# Substitutions in a minibinder against a bleomycin resistance protein

The target was a bleomycin resistance protein, and the binder was a helical miniprotein of 94 residues. All structures and changes in binding described here were computed, and none was measured.

Target sequence: MKFNKLVPELSVSDIDKSIGFYTKILGFKTEYRREESKFIFLSLQGSQIMLEEINGHWETGKLEYPLGRGINFQIEVDDVNKIVESLKKHNYPMKIMPSDNWYRKGKKLLGCREFLVMDPDGYLLRFSQNLGTRTLAGSSKTEHPASKNQS

Starting binder sequence: LSSAALLSGELTDIEEAALSVDLYEVMGRNIRAGGGISQHRYFIGFLKQQIEIYKKAAKENPDNREEYEALVERLKKLLAEVEAKLAELEAAQQ

Computed backbone of the complex, before any changes:
């Protein structure tokens, strides 16, 4: 397995329940585990995340729900709807429902389908699907800026 | 949800239900730790609905009745805990 150059590690309150959420609901793969330290390395379509049960090593202040305040993790996937359907099946709420957004970049529109969900400890995950690009030429179509939820 | 089920590829229906209840317990703990009255009331309504769903599942799935009934009991315990916290919060407002 090749490590990405940046791999976030998330401190979680209950490693087994977080593993269930990431692997069975979100579709992450287990790359390896260290059961004795309640640690797991996960991947999904090239993205990599580590989870470790809270043990005092990584605390930079008091940990209170929601964890990870002020951060979001953008995770690109091939099919956002597959994850959305899994969340709905398990009655797990999304923070922001899926929507398609087209941003102007020069003479092109960049398309993205995104939704946001908090994991069991409140870490904010932003799943995005690349919808490709469109050309703006020869159209009376109204151009729109990126969704406000993206900034 | 067992360690073996977490490593397997697909979950049975009862294993899927157990995963959901595990997550509801985490949500309830998080709400009680920092949620307001509105969040507690909403979650109580949600839990009551899930209890009815799993009671029906127990009736419809005799081979797994005992397992579904155990999940109902976990949900009833969770409901009582959230209701007790709501009562505490409402009393503090008075």
């Amino acid at each position: 397995m090749k490590f990405n150059k940046l791999v976030p590690e998330l401190s979680v309150s209950d490693i087994d329940k977080s593993i269930g959420f990431y692997t069975k609901i979100l579709g992450f793969k287990t790359e390896y585990r260290r059961e004795e330290s309640k640690f797991i390395f996960l991947s999904l379509q090239g993205s990599q995340i580590m989870l470790e049960e809270i043990n005092g090593h990584w605390e930079t202040g008091k940990l209170e729900y929601p964890l990870g305040r002020g951060i979001n993790f953008q995770i690109e996937v091939d099919d956002v709807n597959k994850i959305v359907e899994s969340l709905k099946k398990h009655n797990y709420p999304m923070k922001i429902m899926p929507s398609d957004n087209w941003y102007r970049k020069g003479k092109k529109l960049l398309g993205c389908r995104e939704f946001l969900v908090m994991d069991p400890d409140g870490y904010l995950l932003r799943f995005s699907q690349n919808l490709g690009t469109r050309t703006l030429a020869g159209s009376s179509k109204t151009e729109h800026p990126a969704s406000k939820n993206q900034s | 949800l067992s360690s073996a089920a977490l490593l397997s590829g697909e979950l049975t229906d009862i294993e899927e239900a157990a995963l959901s209840v595990d997550l509801y317990e985490v949500m309830g703990r998080n709400i009680r730790a920092g949620g307001g009255i509105s969040q507690h009331r909403y979650f109580i309504g949600f839990l009551k609905q899930q209890i009815e769903i799993y009671k029906k599942a127990a009736k419809e799935n005799p081979d797994n009745r005992e397992e579904y009934e155990a999940l109902v009991e976990r949900l009833k315990k969770l409901l009582a805990e959230v209701e007790a916290k709501l009562a505490e919060l409402e009393a503090a407002q008075q």

The site comprised a target helix bearing K17, G20, F21, K24 and I25, the segment from H90 to P93, and loops around Y65 and P120. The starting binder lay across it mainly through helix 2, with additional contacts from helices 1 and 3. Each mutant was compared with the baseline, the best design up to that point. All substitutions were in the binder.

Mutant 1. L19F was predicted to bind better. In helix 2, leucine had packed against target G20, K24 and I25, and phenylalanine retained G20 and I25. Glycine leaves a helix surface exposed, which may have suited a flat ring. Elsewhere, binder S3 and S20 gained hydrogen bonds to target D16 and the H90 backbone, respectively, while binder E16 and E25 lost polar contacts, so the benefit may not have been purely local. L19F entered the baseline.

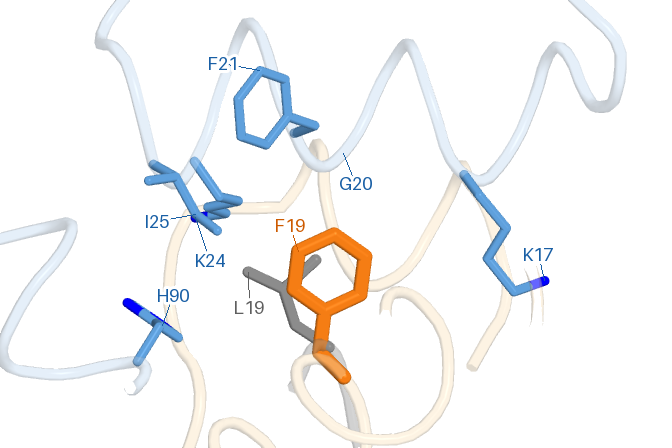
L19F near target G20, K24 and I25, with the old side chain in gray, the new one in orange and target residues in blue. These views use one predicted model apiece and draw its polar contacts as dashes; only those that persist from model to model count as bonds in the text.

Mutant 2. For F46Y, the predicted effect was negative. This helix 3 residue packed on target P93 in both forms, and tyrosine added hydrogen bonding to the backbone of target N91 and Y92. A hydroxyl must shed water to enter an interface, and that cost perhaps outweighed the new bonding. F46 was kept.

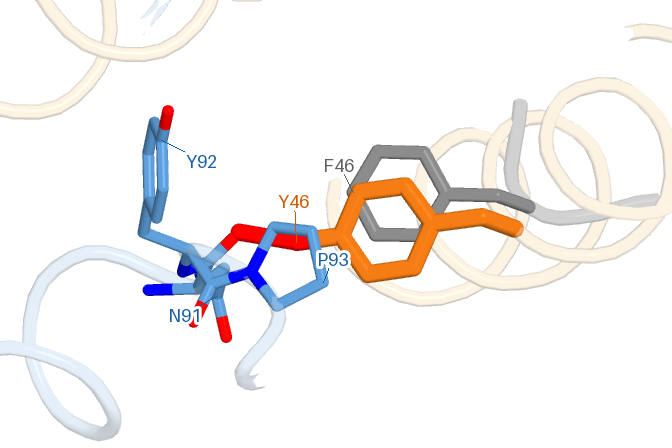
F46Y beside target N91, Y92 and P93.

Mutant 3. F19I, Y42W and I53T together were predicted to bind far worse. Binder F19 had rested on target G20 and I25, whereas Y42 and I53 in helix 3 had only grazed target P93 and N91, respectively. The mutant could not be placed reliably on the target, so its contacts offered no explanation and no single substitution could be blamed. All three were discarded.

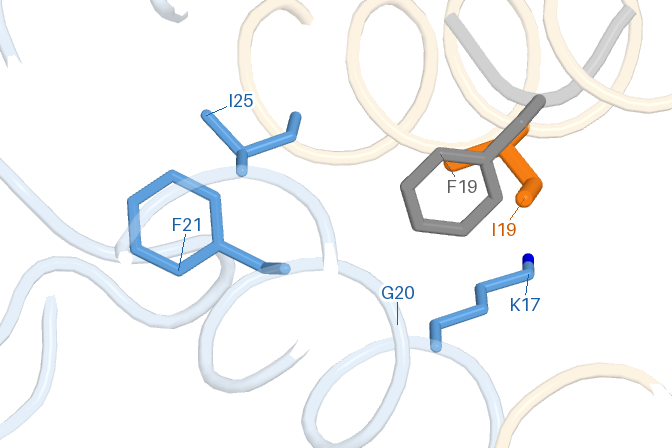
F19I with target K17, G20, F21 and I25.

Mutant 4. L23F had a strongly negative predicted effect. Leucine, in the middle of helix 2, had fitted against target K17, F21 and Y92. With phenylalanine, the binding arrangement became uncertain. A larger, rigid ring may have been too much for the space between those residues. The baseline retained L23.

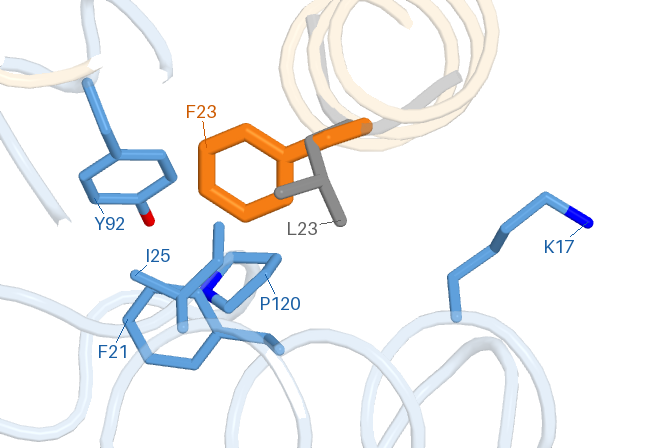
L23F, with the mutant overlaid on the earlier design's pose, among target K17, F21, I25, Y92 and P120.

Mutant 5. The predicted effect of S20M was positive. Serine in helix 2 had hydrogen-bonded to the backbone of target H90; methionine instead packed against target I25, H90 and Y92. Its long, flexible side chain plausibly covered a largely nonpolar patch that serine could not fill. Binder Y42 and F46 also gained packing on target P93 and N91, respectively, although binder E16 lost a salt bridge to target K89. S20M was carried forward.

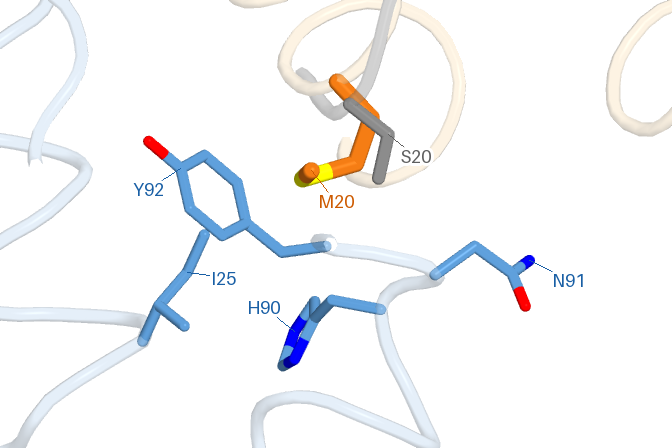
S20M next to target I25, H90, N91 and Y92.

Mutant 6. T12S left predicted binding essentially unchanged. Neither residue at this position, in the loop after helix 1, made a lasting contact with the target, so removing a methyl group presumably mattered little. T12 remained.

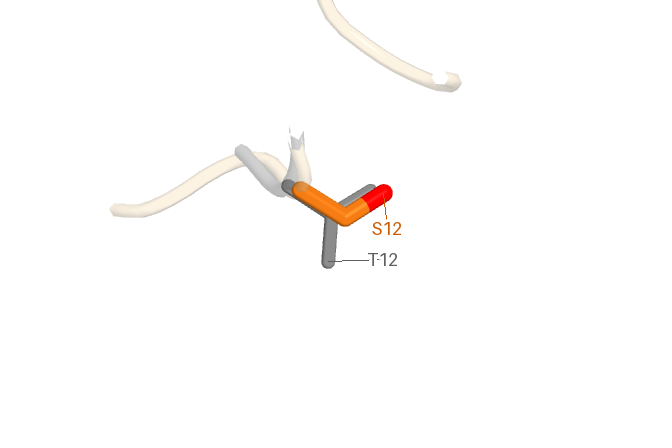
T12S, with no target residue near enough to be drawn.

Mutant 7. F46Y, now on the baseline containing M20, was predicted to bind worse. Phenylalanine had packed on target N91 and P93. Tyrosine kept the P93 packing and hydrogen-bonded to the backbone of target N91 and Y92. The agreement with mutant 2 suggested that this position preferred a ring without a hydroxyl, and F46 stayed.

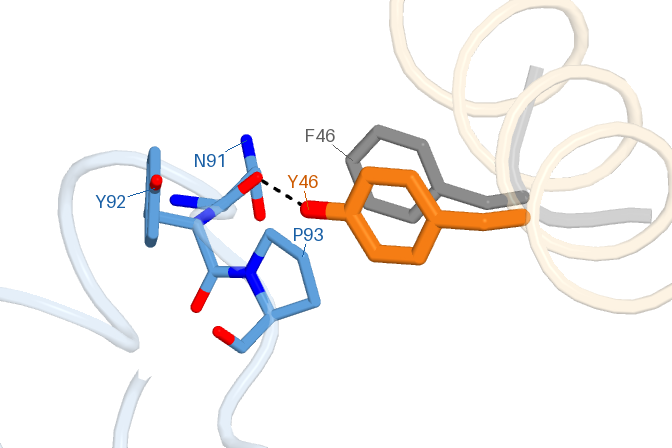
F46Y with target N91, Y92 and P93.

Mutant 8. The combination of E16M, V26M and I37P had a positive predicted effect. In helix 2, binder E16 had only brushed target K89 and H90, whereas methionine packed on H90. Binder M26 kept valine's contacts with target D14 and K17 and extended to P120. Position 37 in helix 3 made no persistent target contact before or after. Added nonpolar packing was a plausible cause, but the individual contributions were not separated. All three joined the baseline.

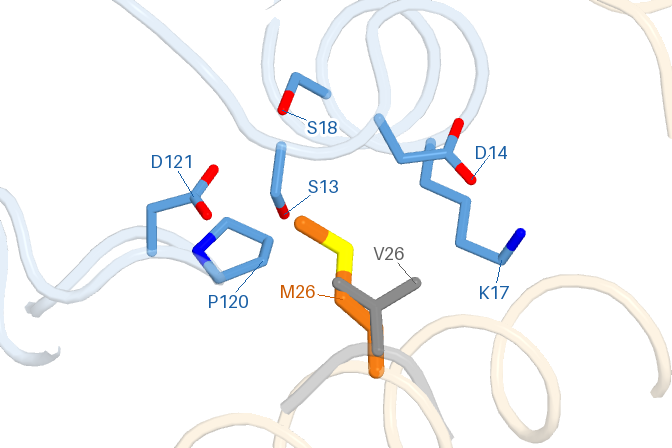
V26M near target D14, K17, P120 and D121.

Mutant 9. M27P was predicted to bind worse. Methionine in helix 2 had packed on target Y92 and P93, while proline lay against target Y65. Binder G28 and R29 gained backbone hydrogen bonds with target P120, but binder Y24 and N30 lost their bonds to the backbone of target H90 and P120, respectively. Proline lacks the amide hydrogen needed within a helix and probably distorted this stretch. M27 was retained.

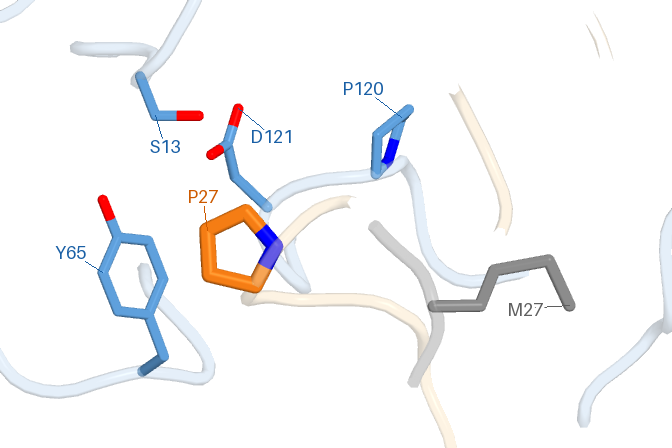
M27P, with the old binder overlaid on the new pose, near target S13, Y65, P120 and D121.

Mutant 10. F19L, Y24R and N30D, all in helix 2, were jointly neutral for predicted binding. Leucine kept F19's contact with target G20 but not K17. Arginine preserved Y24's hydrogen bonding to the backbone of target H90 and N91. Binder N30 had packed on target Y65 and bonded to the P120 backbone; aspartate packed on Y65, P66 and D121 and bonded to the G122 backbone. Hydrogen bonds also appeared from binder R29, Y42 and F46. Such gains may have offset the return to leucine, but the effects could not be separated. None of the substitutions was adopted.

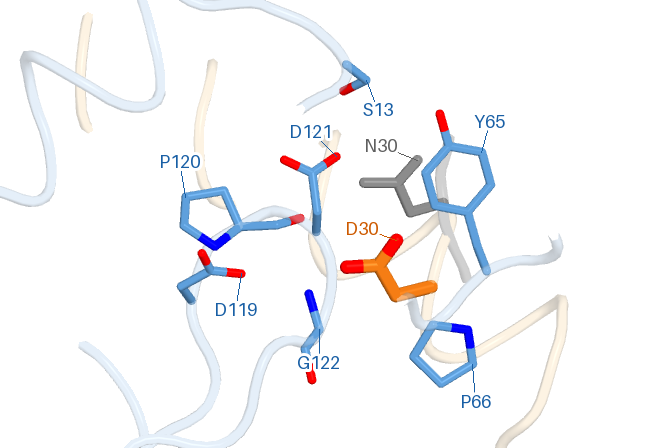
N30D among target Y65, P66, P120, D121 and G122.

Mutant 11. D22G made no appreciable difference to predicted binding. Aspartate in helix 2 had packed against target K17, which glycine scarcely reached. Despite the opposite charges, that contact apparently contributed little. The baseline kept D22.

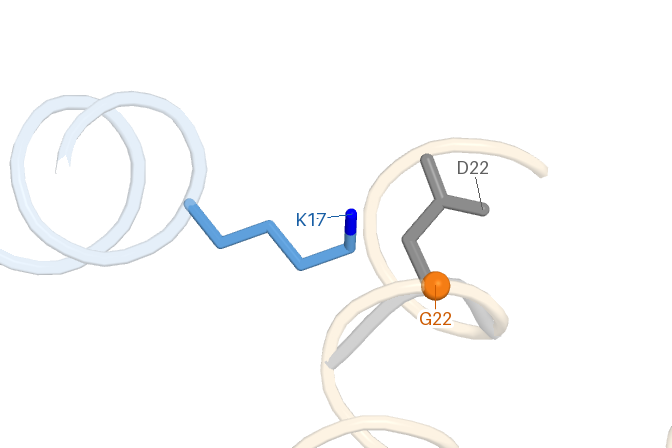
D22G beside target K17.

Mutant 12. With G34A, the binder was predicted to bind better. Glycine, in the loop following helix 2, had made only marginal contact with target Y65, whereas alanine packed on target P66. The methyl group may have supplied a small nonpolar contact while restraining the backbone. Binder L6 also gained packing on target D16. G34A became part of the baseline.

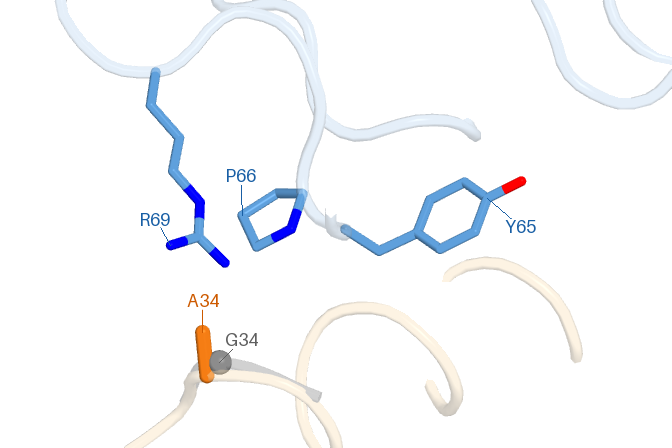
G34A, with the old binder overlaid on the new pose, near target Y65, P66 and R69.

Mutant 13. Q50K had a negative predicted effect. Glutamine in helix 3 had hardly met target N91, while lysine packed against it, and binder F19 gained contact with target I25. These added contacts did not explain the decline, although bringing a charge to the interface without a partner may have been costly. Q50 was kept.

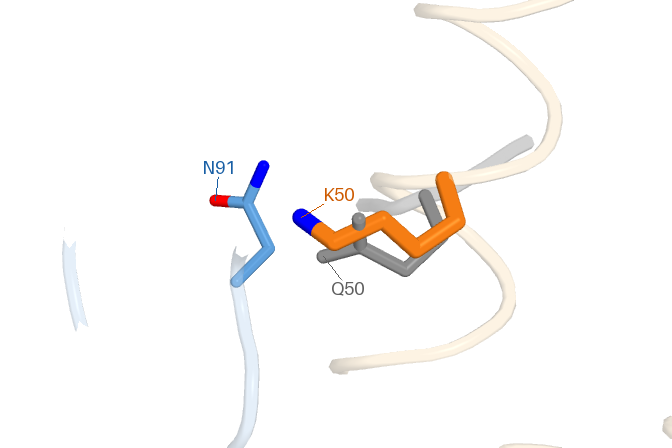
Q50K beside target N91.

Mutant 14. L6K was predicted to bind about as well as the baseline. Leucine in helix 1 had packed on target D16 and G20, and its backbone had hydrogen-bonded to target K24. Lysine held no stable contact, and binder S3 lost its hydrogen bonding to target D16. These helix 1 contacts therefore seemed dispensable. L6 remained in place.

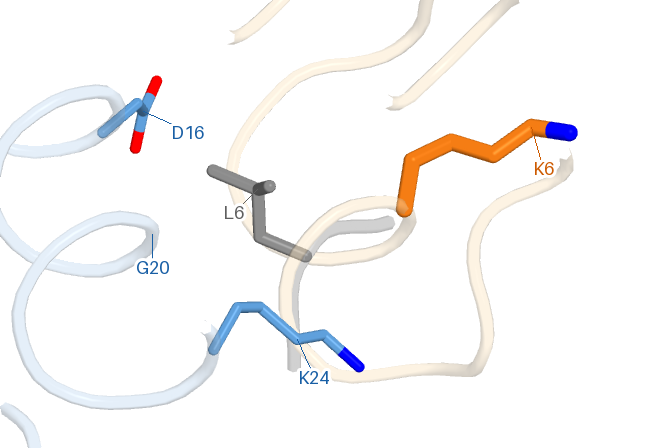
L6K near target D16, G20 and K24.

Mutant 15. The predicted effect of N30H was negative. Histidine preserved asparagine's hydrogen bond to the target P120 backbone but packed on Y65 instead of P66. Binder R29 lost its contacts with target S13 and Y65, and binder L23 exchanged target F21 for K17. The bulkier ring may have displaced helix 2, at a cost that new contacts from binder L7 and L11 did not repay. N30 was retained.

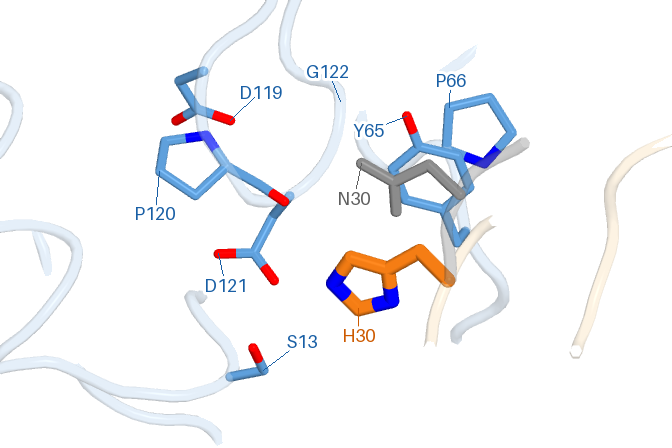
N30H among target S13, Y65, P66 and P120.

Mutant 16. M26F produced no clear change in predicted binding. Phenylalanine kept methionine's packing on target K17 and P120 and added D14, while binder L23 lost contact with target F21. This part of helix 2 appeared to accommodate either large nonpolar side chain, and M26 stayed.

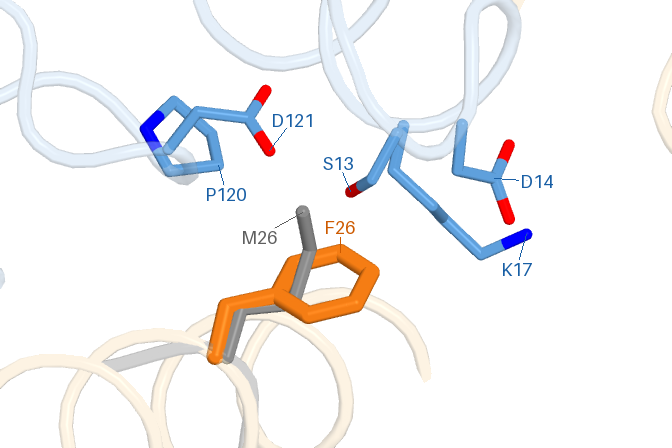
M26F with target D14, K17 and P120.

The best design overall was mutant 12, which carried E16M, L19F, S20M, V26M, G34A and I37P. It was predicted to bind far better than the starting design, and its interface was modelled with confidence.

Final binder sequence: LSSAALLSGELTDIEMAAFMVDLYEMMGRNIRAAGGPSQHRYFIGFLKQQIEIYKKAAKENPDNREEYEALVERLKKLLAEVEAKLAELEAAQQ

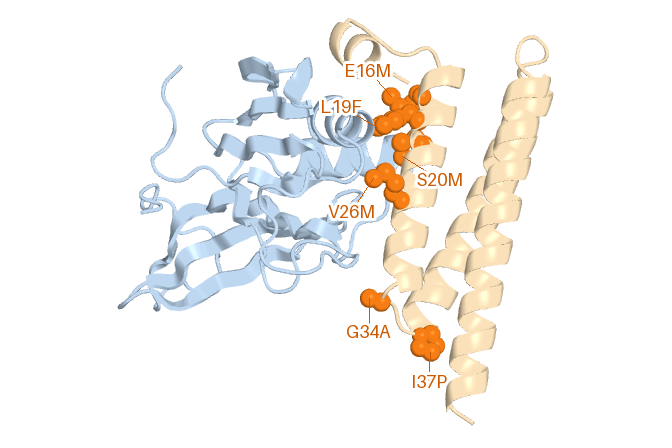
The final complex, with the target in pale blue, the binder in pale orange and side chains that differ from the start as orange spheres.

Against this target, the predictions favored a largely nonpolar face on an intact helix 2. Its core comprised binder F19 over target G20, M20 against target I25, H90 and Y92, L23 against target F21 and Y92, and M27 on target Y92 and P93. These positions suited an aromatic ring at 19, long flexible chains at 20 and 27, and leucine at 23. Binder M16 and M26 extended this face, although their benefit was seen only in combination with I37P, and phenylalanine served equally at 26.

Around that core, the predictions favored binder F46 on target N91 and P93, a small alanine at 34 on target P66, and a compact polar residue at 30 bonding to the backbone near target P120. Binder positions 6, 12 and 22 tolerated the substitutions tried. The predictions disfavored phenylalanine at 23, proline at 27, histidine at 30, tyrosine at 46, lysine at 50, and the combination of F19I, Y42W and I53T. An added hydrogen bond or contact did not by itself ensure better predicted binding.